The target is the Activator of Hsp90 ATPase-like protein from Flavobacterium.

Target sequence: MSAKIIHKTVNLKASPERVWQVLLESPYIEEWYAEFGEDLKVETDWSPGSKYRVVDKNGFGMIGKIAENVPMKTLSIEPEGMVKDHKDDFESAEAKQLKGNRETYWLSETAEGTKLDIESACSEEYADMMADMWDKALVIIKKLSEK

Starting minibinder sequence: SEEEEVKRIKEEYSDVIELLKYENGFLPIVFRYLYKKVKEAGEGGTEEKFREEANEVIEKKAKQVAKEKGIDEEIVKKVFKYQLLIFILEVRKQ

Modelled complex:
């Protein structure tokens, strides 16, 4: 199984501060996270090195850490394991296949607002679905940012 | 009934369900995505069209997983269809 990297870029007519708020803060994060799963719950304080845990209503998800947080510039998340039935799993083959993966957001200030770049790893098998989910999530991010 | 079929598969194939727990954890995400796409197309017959697309996903995935894990393909299909039935029963209650 090979990992694929999804790349997305969107130009937002909003300040980097507003975009950052939409990306990380409630209630905005829940709105665009909904494209990826039902009732996703995120546990993190967003500080570098802190836990990042996201689990859907079925107790399925991912656990890792915040690898980088430079406010209004860069957020990077490093997966370390899987969650199944609300239990963290760092040891299975499935969990270990996450090593080396990242999900990273970059913000750049532009004349009209903010350029947001996203890179996210996923399995080749699900790459088309995940890319479409990102497209739909970015529509929501743009809507919320440009209010 | 489909509820009875879910119970029977769970009882008969509990070991395989456990062996495929990550596949079965991820399938509801795929089914939710497919269901939303079919519903957004707005042509009516949402459940029937969703079942057609979901069964295609199940057939392809079961072939891959059966080969990778050395499990009978028909058993893998039953376990994935078990997850599809659970999804459909949940959607009907909404």

All structures and effects on binding described here are computer predictions, not measurements.

Step 1. What does V30A, in the binder's first helix, do?

Prediction: The modelled interface deteriorates. V30 rests against target Y126 and M129, whereas alanine only grazes M129. Binder F26 gains a contact with target M82, but this apparently cannot replace the lost hydrophobic packing. The starting design remains the baseline.

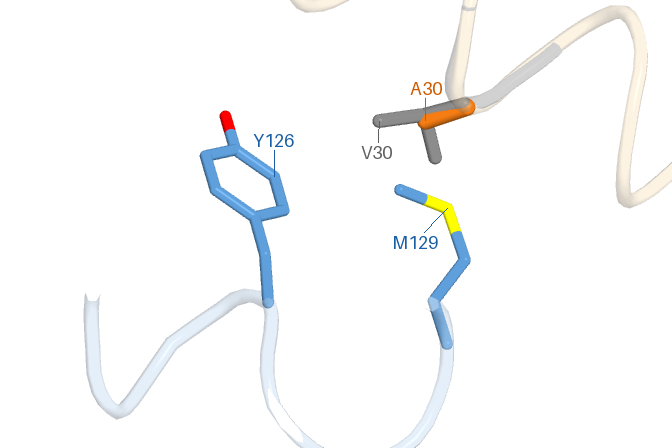
V30A is shown with the old side chain in gray, the new one in orange, and target Y126 and M129 in blue. Only one of the repeated predictions is pictured each time, with dashes for its possible hydrogen bonds; a bond that most other predictions lack is treated as absent in the text.

Step 2. How do Y22R and G25V, both in helix 1, fare together?

Prediction: The pair is strongly disfavored by the calculation and is dropped. Y22 touches target M82, K84, D89 and E94 and hydrogen-bonds to D89, while arginine keeps only the E94 contact. Valine presses on target F60, which glycine hardly reaches. Binder K21 and E90 also lose their partners, target K84 and K57. The two mutations' effects cannot be separated here.

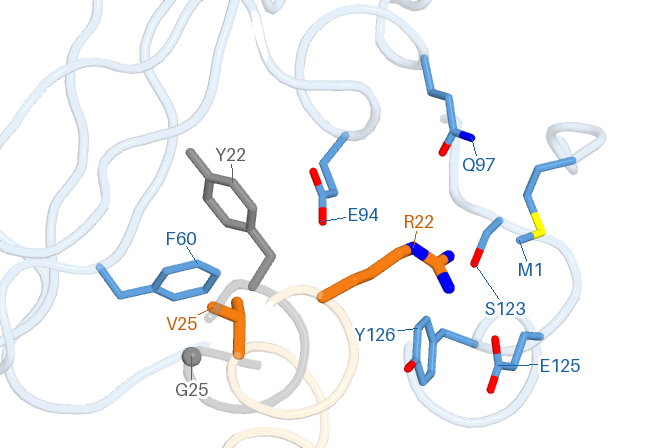
Y22R and G25V are shown with target residues including F60, E94 and Y126.

Step 3. What happens with G25T alone?

Prediction: The modelled interaction gets much weaker, so G25 stays. Glycine just brushes target F60 and K84, while threonine packs against F60, and the salt bridge from binder E90 to target K57 disappears. A likely reading is that the helix lies so close to the target here that a side chain disturbs the fit.

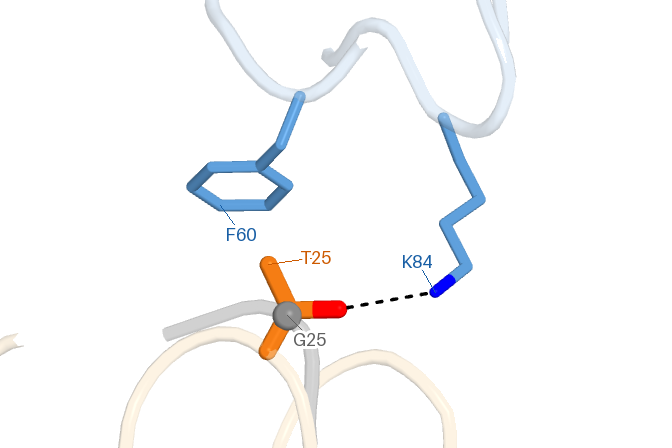
G25T is shown with target F60 and K84.

Step 4. What is the effect of V30F?

Prediction: It is expected to diminish binding and is set aside. The ring meets target Y126 and M129, as valine does, but binder R32 loses its hydrogen bond to the backbone of target A34, and binder E90 loses its salt bridge. With alanine also disfavored, this site seems to suit a medium-sized side chain.

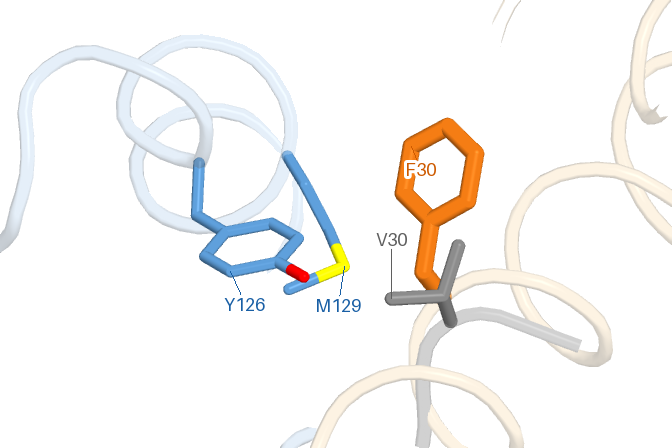
V30F appears beside target Y126 and M129.

Step 5. How does the design respond to E90A, in helix 3?

Prediction: The modelled interaction is about as strong as before, and the baseline stands. Alanine gives up the salt bridge to target K57 and makes no lasting contact, suggesting that this charge pair contributes little.

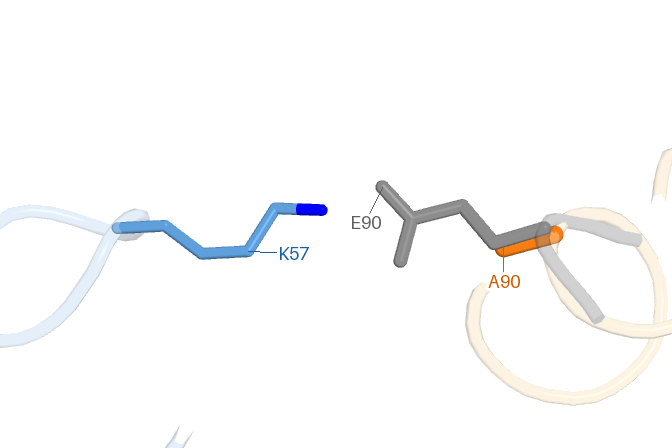
E90A is shown with target K57.

Step 6. What follows from I29G, in helix 1?

Prediction: The calculation disfavors it, so I29 stays. Isoleucine lies against target F60, while glycine only skims target M133. Losing that hydrophobic contact probably matters, and glycine may also make the helix less stable.

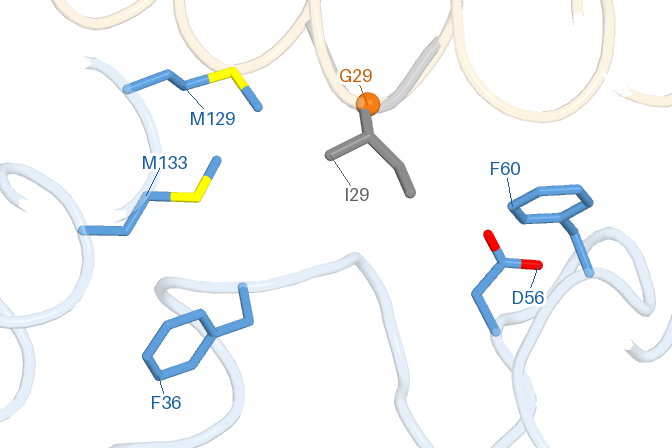
I29G is shown among target F36, D56, F60, M129 and M133.

Step 7. What do the neighboring mutations G25W and F26I do?

Prediction: The modelled interface deteriorates sharply, and neither is kept. Tryptophan contacts target F60 and hydrogen-bonds to target D56. However, of F26's target partners F60, Y126 and M129, isoleucine retains only Y126. Binder I29, Y33 and E90 also lose target F60, M133 and K57, respectively. The bulky ring may make its contacts at the expense of the surrounding fit, though F26I could share the blame.

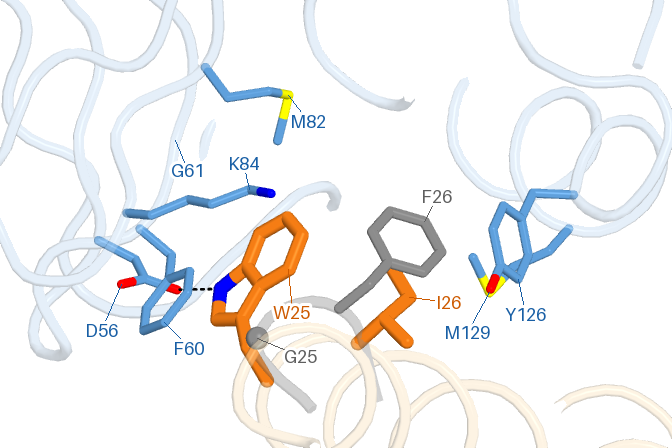
G25W and F26I are shown with target residues including D56, F60, Y126 and M129.

Step 8. How does E40I in helix 1 combine with K69P in helix 2?

Prediction: Computed binding is essentially unchanged, and the baseline is retained. Salt bridges from E40 to target K136 and from K69 to target E94 both vanish, with no steady contacts replacing them. Such pairs may be worth little because water competes for their charges.

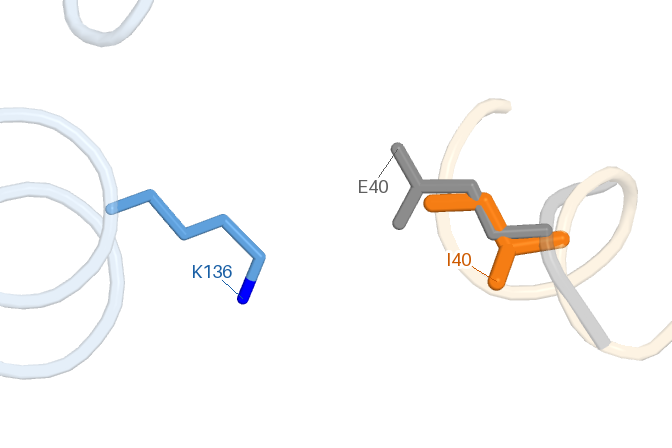
E40I is shown with target K136.

Step 9. What comes of pairing G25A with I29A?

Prediction: The pair is predicted to diminish binding greatly and is discarded. A25 now packs against target F60, while A29 loses F60 and only grazes target M133. This fits the earlier signs of crowding at position 25 and a need for bulk at 29, although neither mutation is tested alone.

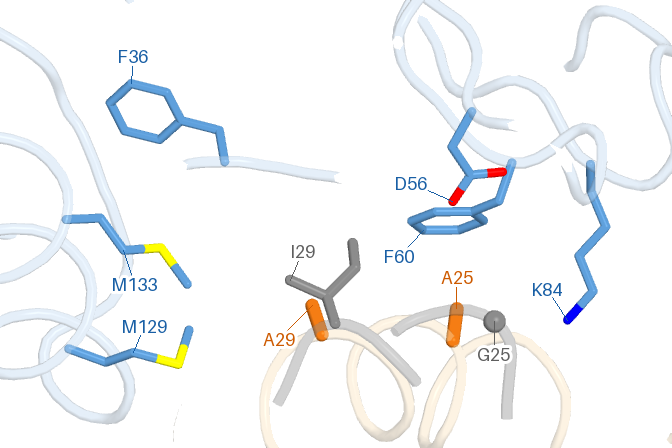
G25A and I29A are shown with target residues including F60, K84 and M133.

Step 10. What does Y33V, in helix 1, change?

Prediction: The modelled interaction becomes far weaker, so Y33 stays. Tyrosine spans target M129, D132 and M133 and hydrogen-bonds to D132, while valine reaches only M129. Binder R32 also loses its bond to the backbone of target A34. The ring's reach and its hydroxyl both plausibly suit this partly hydrophobic, partly acidic patch.

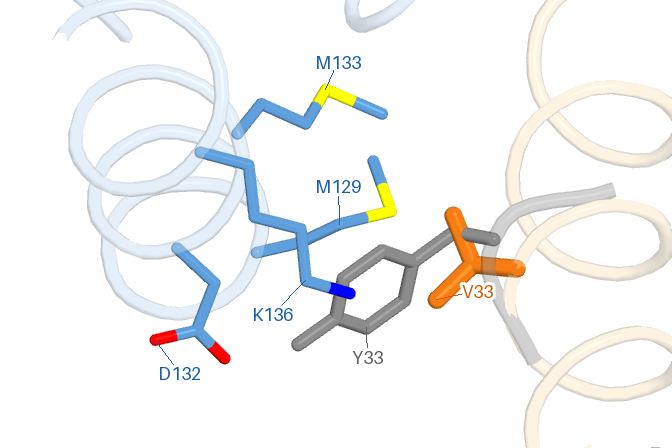
Y33V appears with target M129, D132, M133 and K136.

Step 11. How does K21M, in helix 1, fare?

Prediction: The calculation is roughly neutral, and the mutation is not adopted. Methionine lies against target K84 just as lysine does, which suggests that this contact relies on a long side chain more than on charge.

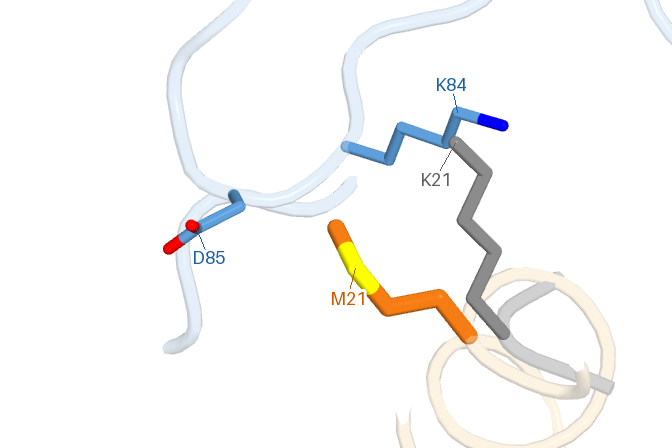
K21M is shown with target K84 and D85.

Step 12. What happens with P28R, in helix 1?

Prediction: The modelled interface improves, and P28R enters the baseline. Proline scarcely reaches target N58, whereas arginine packs against it and forms a salt bridge with target E38. The new charge pair probably helps, and removing a proline may also steady the helix. Binder F26 gains target M82 too, but it does so in several disfavored variants as well.

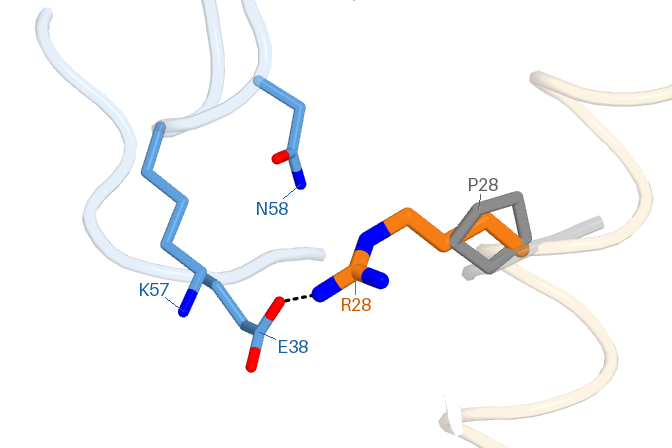
P28R is shown with target E38, K57 and N58.

Step 13. What is the effect of E90D on this baseline?

Prediction: It is predicted to boost binding and is carried forward. With R28 present, neither glutamate nor the shorter aspartate holds a steady target contact from helix 3, and the mutation costs binder R28 its packing on target N58. The contacts do not explain the gain.

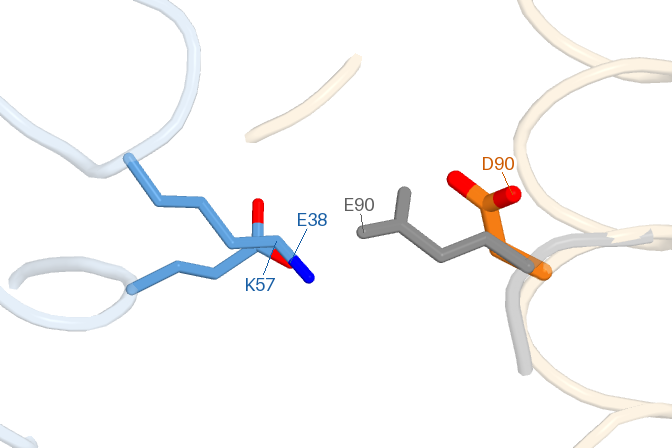
E90D appears with target E38 and K57.

Step 14. What do F26M and K36R, both in helix 1, do together?

Prediction: The modelled interaction gets stronger, and both join the baseline. Methionine keeps target F60 and Y126 but lets go of M82, while arginine preserves lysine's salt bridge to target E35. Binder Y22 loses target K84 and D89, including its hydrogen bond. A flexible methionine or arginine's broader charged group might fit better, but the contacts give no clear reason, and neither mutation can be credited alone.

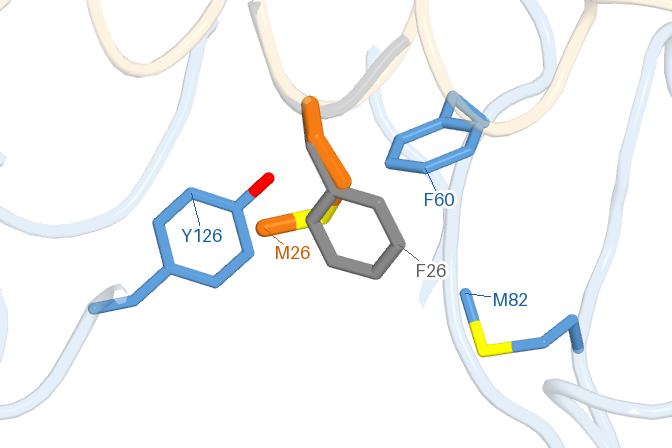
F26M is shown with target F60, M82 and Y126.

Step 15. How does Y22R fare as a single mutation?

Prediction: It is disfavored by the calculation, so Y22 stays. In this baseline, tyrosine packs against target F60, M82 and E94. Arginine keeps the last two and adds a salt bridge to E94, while binder K21 gains one to target D85. These charge pairs apparently do not make up for losing the aromatic ring and its contact with F60.

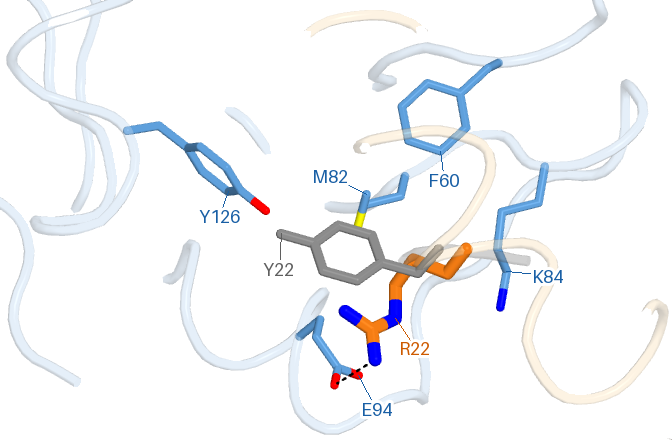
Y22R is shown among target F60, M82, K84, E94 and Y126.

Step 16. What follows from I29L in helix 1 with K61W in helix 2?

Prediction: The modelled interface deteriorates greatly, and neither is kept. Leucine touches target M133 in place of isoleucine's partners F60 and M129. Tryptophan trades the salt bridge with target E125 for packing on target Y126, which binder V30 no longer contacts. Binder K21 shifts from target K84 to D85, and binder R32 gains a hydrogen bond to the backbone of target E35. Disturbed hydrophobic packing, the lost charge pair or both may be responsible.

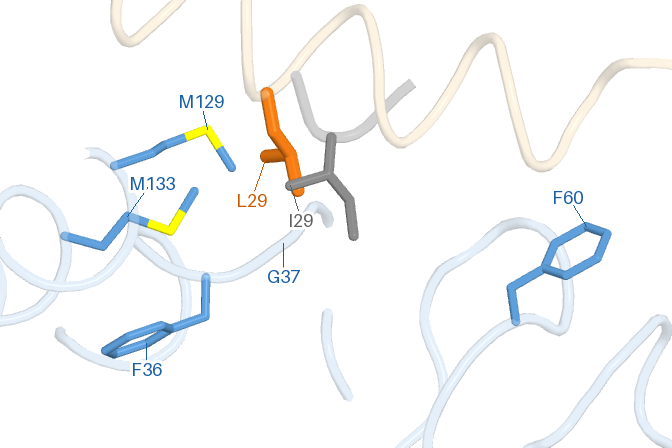
I29L is shown among target F36, G37, F60, M129 and M133.

The best design overall comes from step 14 and carries P28R, E90D, F26M and K36R. The calculation favors it far above the starting design, and its interface is predicted with confidence.

Final sequence: SEEEEVKRIKEEYSDVIELLKYENGMLRIVFRYLYRKVKEAGEGGTEEKFREEANEVIEKKAKQVAKEKGIDEEIVKKVFKYQLLIFILDVRKQ

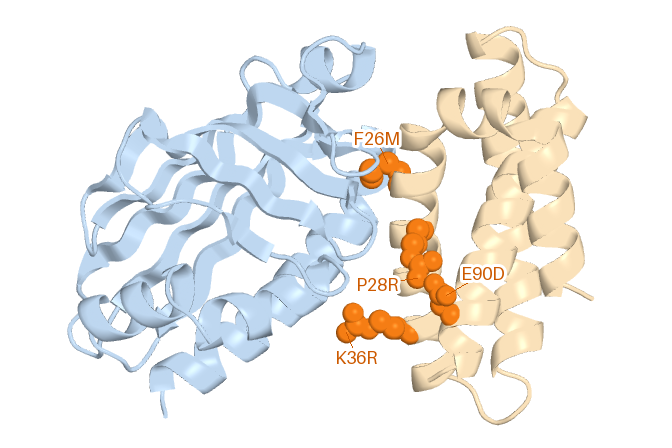
The whole final complex is shown with the target in pale blue, the binder in pale orange, and side chains that differ from the start as orange spheres.

The predictions favor a binder whose first helix covers the target's hydrophobic patch of F60, M82, Y126, M129 and M133. On the binder, that means tyrosines at 22 and 33, the branched hydrophobic residues I29 and V30, and glycine at 25. Position 26 accommodates phenylalanine or methionine, with methionine favored when introduced alongside R36.

Around this patch, the preferred design sets positive side chains against target glutamates: binder R28 with E38, R36 with E35 and K61 with E125. Binder R32 adds a hydrogen bond to the backbone of target A34. Aspartate is favored at binder position 90 for reasons the contacts leave open, while the starting salt bridges from positions 40, 69 and 90 appear dispensable.

The predictions argue against adding a side chain at 25, trimming 29 or 33, making 30 much smaller or larger, or exchanging the ring at 22 for arginine. New contacts seem to help only when the existing hydrophobic fit is largely preserved.